Client: My target is bacterial L-rhamnose mutarotase: MKRIAEIIRVKKDRLSEYVKLHNNIPDEVLVEIKKANISNYSIFLDKETLFAYFEYTGDDFERDMSRMAKSEIIKIWWRKTDLCQEPFLDRDQGDWWKKLEQVFLWSK

My starting nanobody, numbered sequentially, is: QVQLQESGGGLVQAGGSLRLSCAASGNIVEDYRMGWYRQAPGKEREFVAAIALSGYRDYADSVKGRFTISRDNAKNTVYLQMNSLKPEDTAVYYCASKYGAYWGQGTQVTVSS

The two are predicted to dock like this:
């Protein structure tokens, strides 16, 4: 199992829209996330910074993300959320969210 | 089914320019982050450039200032303008969508010294 934490900014004028989108997330989006072997997905907000945490239980993350990206429901969903977001400049090349380093884990 | 088709590759002398095109058969370029990747013989595929839905552009350090990614949503096409080409830019260039959901077949770029 992998634990992933990522951050991105939300545009000030789209913050309320972003929160509303997630209050009304379609069940079909959640089904696709589960199919990608992602669980315990949460997003936290501080000012204009979004912090996402999720757990991945599959054996090939890139393949699972590639399959999810082919879903029409996911394409529609990501179009709405991506337009609300603003990337950090110091993120890894080619990424949208900025990956965070895990510095501590206590399990059970 | 979405298909991506690259074109515009070829042989060019060092210092020259090429413009690559990636035409999509679906309405994906307007709706999705699109990117260019390249693979030289005996090397791993590497990131070159990407353009986000919102217009944010990303470049690998090795191509910054020389390459420009753009798109034309009306033509459902992504472009890579490559200037000041170097022999090190020799590779097969691929167009791809977010998370590699769709890939083109590739176009060869060869830069002679």
């Amino acid at each position: 199992m992998k634990r992933i934490a990522e951050i991105i900014r939300v545009k000030k004028d789209r913050l309320s829209e972003y929160v509303k989108l997630h209050n009304n997330i379609p069940d079909e989006v959640l089904v696709e996330i589960k199919k990608a072997n992602i669980s315990n997905y949460s997003i936290f907000l501080d000012k204009e910074t979004l912090f996402a945490y999720f757990e991945y239980t599959g054996d090939d993350f890139e393949r699972d993300m590639s399959r999810m990206a082919k879903s029409e429901i996911i394409k529609i969903w990501w179009r709405k959320t991506d337009l609300c977001q603003e990337p950090f400049l110091d993120r890894d090349q080619g990424d949208w969210w900025k990956k965070l380093e895990q510095v501590f884990l206590w399990s059970k | 089914q979405v298909q991506l088709q690259e074109s515009g590759g070829g042989l060019v002398q060092a210092g020259g320019s090429l413009r690559l095109s990636c035409a999509a058969s679906g309405n994906i370029v307007e709706d999705y982050r699109m990117g260019w990747y390249r693979q030289a013989p005996g090397k791993e595929r590497e990131f070159v450039a990407a353009i986000a839905l919102s217009g944010y552009r990303d470049y690998a350090d090795s191509v910054k200032g020389r390459f420009t990614i753009s798109r034309d949503n009306a033509k459902n096409t992504v472009y890579l303008q490559m200037n000041s080409l170097k022999p090190e830019d020799t590779a097969v260039y691929y167009c791809a969508s977010k998370y590699g959901a769709y890939w083109g077949q590739g176009t060869q770029v060869t830069v002679s010294s």

How does it sit?

Consultant: All structures and binding changes here are computed, not measured. CDR1 and CDR3 lie against the target's helical surface around A69, W78 and R79. CDR2 and nearby framework residues meet its loops, from E86 to W96. Each design is compared with the parent sequence, the best so far.

Client: Does Y to L at position 99, in CDR3, bring about stronger binding?

Consultant: No, predicted binding weakens greatly. Y99 rests against the target's M65, A69 and W78, and leucine probably covers that patch less well than a broad ring. The design has no reliable placement, so its new contacts are unknown.

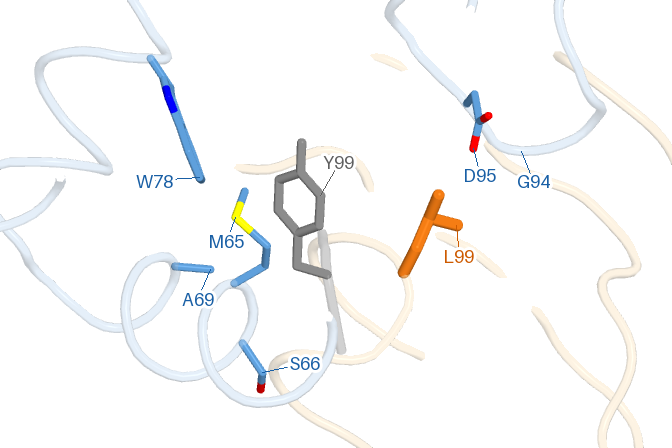
Y to L at position 99, overlaid on the parent pose near target M65, A69 and W78, with the old side chain gray, the new orange and target residues blue. In every panel, a dashed line is a polar contact in that particular model; the discussion ignores those that don't recur across predictions.

Client: Is it a worse binder after A to V at position 52 and L to P at position 53?

Consultant: Yes, far worse in the prediction. These CDR2 residues touch the target's W96 and R79, respectively. Valine may crowd the site or proline distort the loop, but the pose is uncertain and their effects are inseparable.

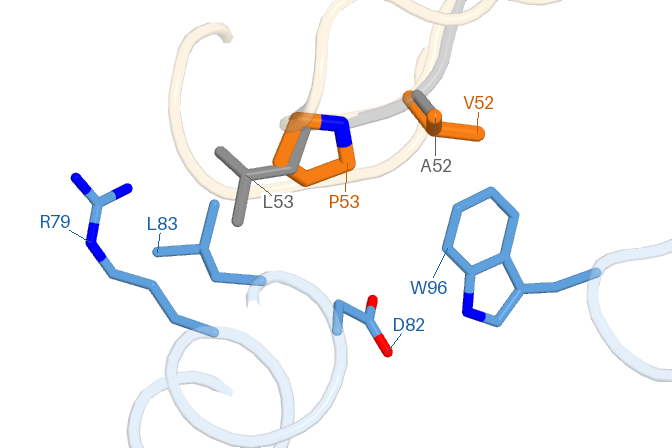
A to V at position 52 and L to P at position 53, overlaid on the parent pose near target R79 and W96.

Client: Would L to T at position 53 with K to Y at position 98 tighten or loosen the grip?

Consultant: Loosen it, as modelled, with no dependable pose. Threonine offers the target's R79 less hydrocarbon, and tyrosine cannot keep the salt bridge from CDR3's K98 to target D82. Either could matter.

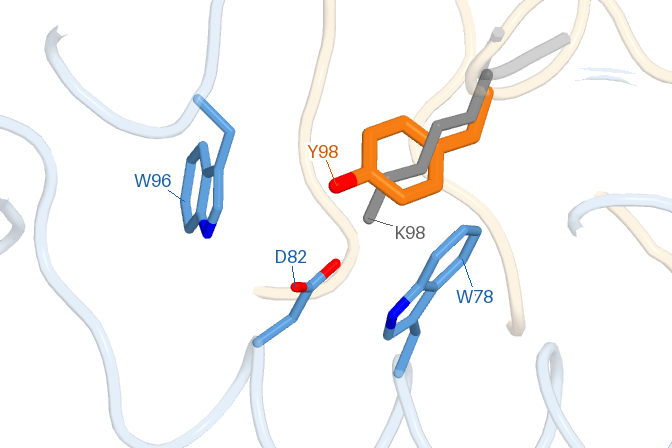
K to Y at position 98, with target W78, D82 and W96.

Client: Does the design with Y to N at position 56 lose affinity?

Consultant: Yes, predicted affinity falls. In CDR2, Y56 hydrogen-bonds to the target's E86 and lies against P87 and W96. The new arrangement is unclear, but asparagine is probably too short to do both.

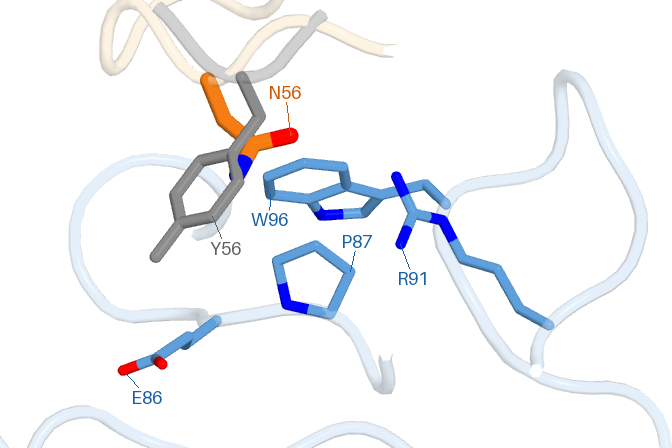
Y to N at position 56, with target E86, P87 and W96.

Client: Pick the word for binding after D to S at position 58: stronger or weaker?

Consultant: Weaker, and greatly so by prediction. CDR2's D58 forms a salt bridge with the target's R91 and a hydrogen bond to its G94 backbone. Losing the carboxylate may explain why no clear pose emerges.

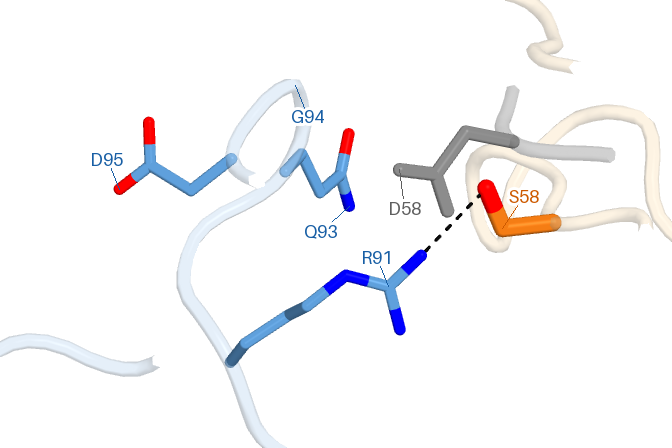
D to S at position 58, with target R91 and G94.

Client: Does A to G at position 52 make a stronger or weaker binder?

Consultant: A far weaker one is expected, without a trustworthy pose. Glycine removes the methyl group touching the target's W96 and may make CDR2 too flexible.

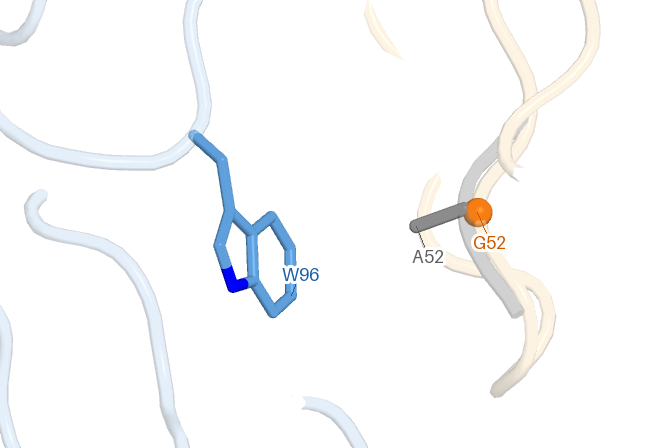
A to G at position 52, overlaid on the parent pose beside target W96.

Client: Does R to T at position 57 bring about stronger binding?

Consultant: Yes, stronger binding is predicted, and this becomes the parent sequence. In CDR2, R57 has no lasting target contact, and threonine only grazes the target's R91. Contacts explain little, though removing a positive charge near that arginine may help.

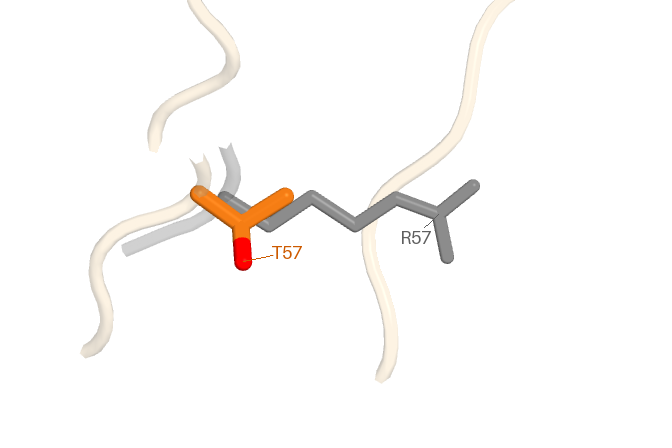
R to T at position 57, with no target residue close enough to draw.

Client: Is it a worse binder after Y to W at position 32 and Y to R at position 56?

Consultant: Yes, it is modelled as far worse, with no settled pose. CDR1's Y32 hydrogen-bonds to the target's A69 backbone and touches K75, where tryptophan may fit poorly. Arginine also removes the ring beside target P87 and W96. Neither replacement can be singled out.

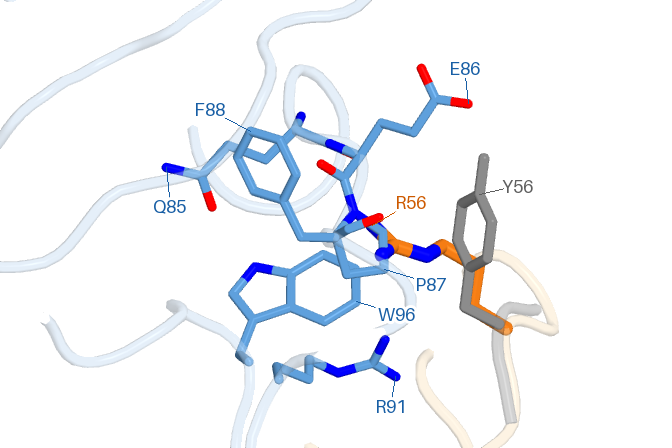
Y to R at position 56, overlaid on the parent pose near target E86, P87 and W96.

Client: Would E to K at position 30, in CDR1, tighten or loosen the grip?

Consultant: Likely neither, by prediction, so the parent sequence stays. The backbone hydrogen bond from E30 to the target's R79 disappears, as does the contact of binder L53 with target D82. Both seem dispensable here.

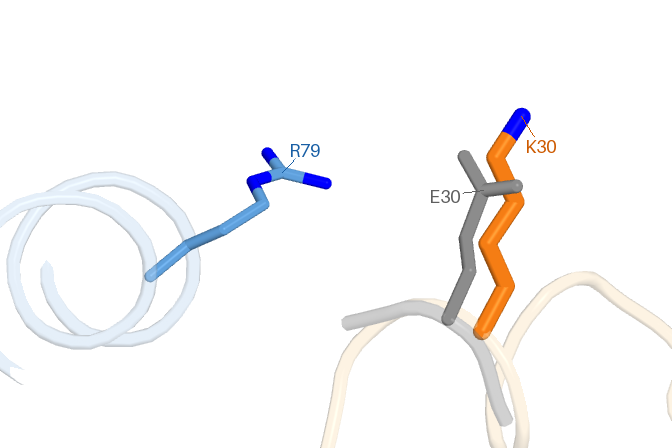
E to K at position 30, with target R79.

Client: Does the design with D to H at position 31 and L to N at position 53 lose affinity?

Consultant: Yes, a large loss is predicted, and its placement is uncertain. CDR1's D31 forms salt bridges with the target's K75 and R79, while L53 leans against R79 and D82. Losing either the acid or the nonpolar surface could be responsible.

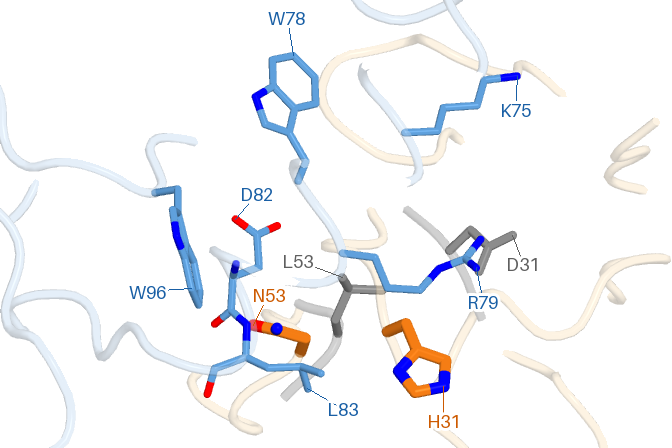
D to H at position 31 and L to N at position 53, with target K75, R79 and D82.

Client: Pick the word for L to R at position 53 with S to I at position 54: stronger or weaker?

Consultant: Much weaker, as computed, and the pose is unresolved. Arginine could repel the target's R79. Isoleucine adds bulk where CDR2's S54 just brushes target K11, L83 and W96. Their separate effects are unknown.

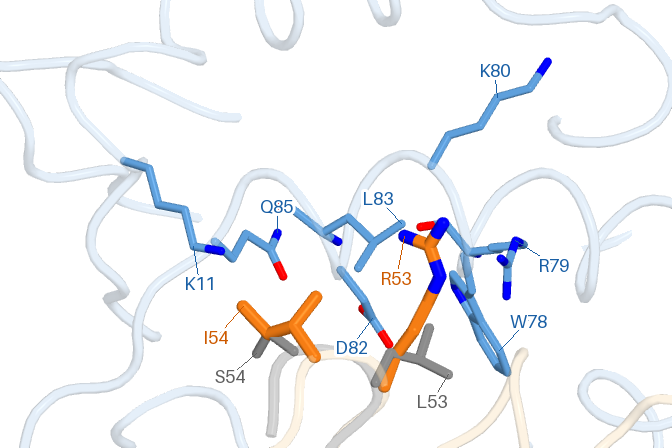
L to R at position 53 and S to I at position 54, overlaid on the parent pose near target K11, R79 and L83.

Client: Does R to K at position 33 make a stronger or weaker binder?

Consultant: Far weaker in the prediction, with no convincing pose. CDR1's R33 hydrogen-bonds to the target's G94 backbone. Lysine keeps the charge, so arginine's reach or hydrogen-bonding geometry probably matters.

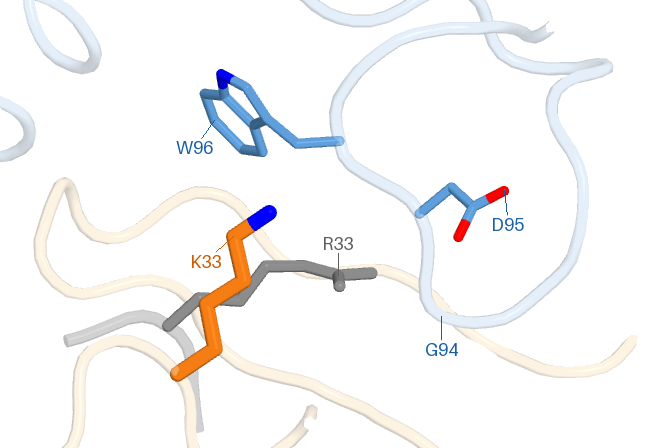
R to K at position 33, with target G94, D95 and W96.

Client: Do A to S at position 52 and K to V at position 98 bring about stronger binding?

Consultant: Yes, predicted binding strengthens, and both enter the parent sequence. Serine stays against the target's W96. Valine gives up the salt bridge to target D82 and only skims A69 and W78. Binder A101 gains contact with target K70, while binder Y56 loses its hydrogen bond to E86. These contacts don't readily explain the gain, and neither replacement alone can take credit.

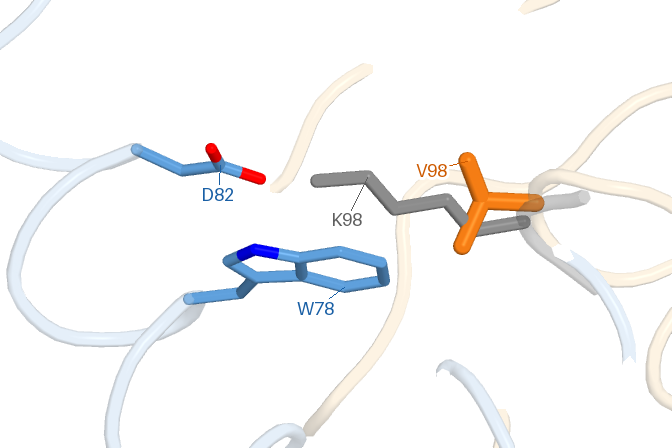
K to V at position 98, with target W78 and D82.

Client: Is it a worse binder after Y to Q at position 32?

Consultant: No, it is predicted to bind far better and becomes the parent sequence. Glutamine keeps the hydrogen bond to the target's A69 backbone but sheds the ring's contacts with A69 and K75. Binder I28, L53 and V98 gain contact with target K75, L83 and W78, respectively, although binder D31 lets go of K75. A slimmer side chain may let the loops settle closer.

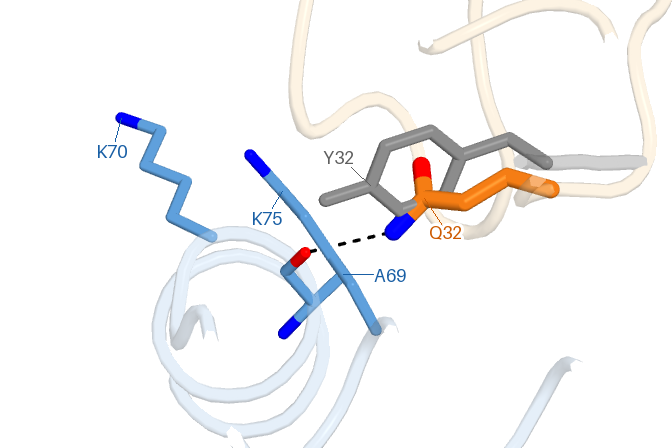
Y to Q at position 32, with target A69, K70 and K75.

Client: Would Y to K at position 99 tighten or loosen the grip?

Consultant: Loosen it, in the model. Lysine still meets the target's M65 and W78 and adds A69, but binder I28 loses target K75. As with leucine, the missing ring probably matters.

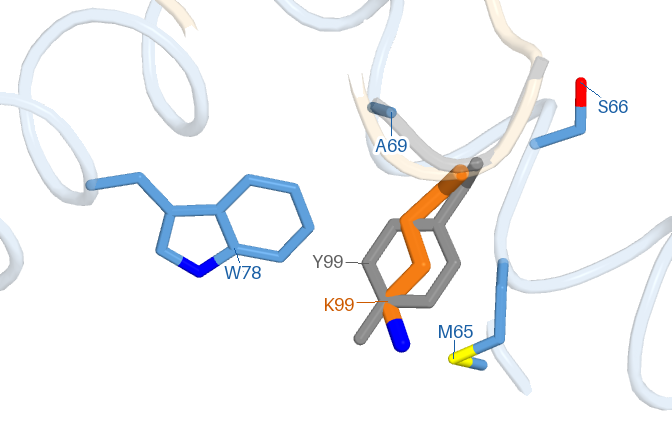
Y to K at position 99, with target M65, A69 and W78.

Client: Does the design with E to R at position 30 and D to E at position 58 lose affinity?

Consultant: Yes, predicted affinity drops sharply. In this parent sequence, E30 forms a salt bridge with the target's R79, and arginine puts a like charge there instead. Glutamate at 58 keeps the bond to target G94 and gains a salt bridge with R91 and contact with Q93, but binder D61 loses its hydrogen bond to Q93. Repulsion is plausible, though lysine at 30 is tolerated in an earlier parent and neither replacement is isolated.

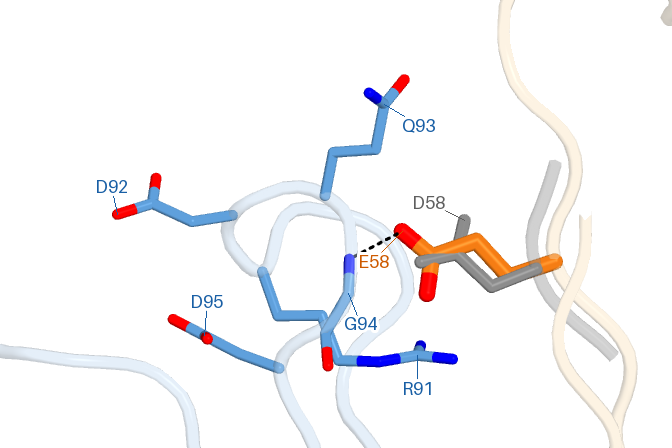
D to E at position 58, with target R91, Q93 and G94.

Client: Which design comes out best?

Consultant: The one combining Y to Q at position 32, A to S at position 52, R to T at position 57 and K to V at position 98. It has a confidently modelled interface and is predicted to bind far better than the start: QVQLQESGGGLVQAGGSLRLSCAASGNIVEDQRMGWYRQAPGKEREFVAAISLSGYTDYADSVKGRFTISRDNAKNTVYLQMNSLKPEDTAVYYCASVYGAYWGQGTQVTVSS

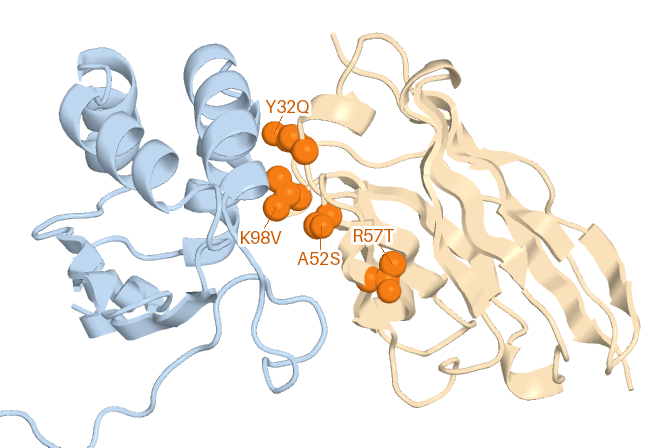
The final complex, with the target pale blue, the binder pale orange and side chains differing from the start as orange spheres.

Client: What does this target want from a binder?

Consultant: The predictions favor aromatic rings at binder 99, against target M65 and W78, and at 56, against P87 and W96. They favor glutamine at 32 bonding to target A69, aspartate at 58 bonding to G94, and threonine over arginine at 57. Arginine suits 33, where it ends up pairing with target D82 and touching W96. Position 52 seems to need a small side chain, though not glycine.

Evidence from paired replacements is less certain, but supports valine at 98, and aspartate at 31 and leucine at 53 beside target R79. The predictions argue against removing those rings, swapping R33 for lysine or dropping the acid at 58, and suggest caution with arginine near the target's R79.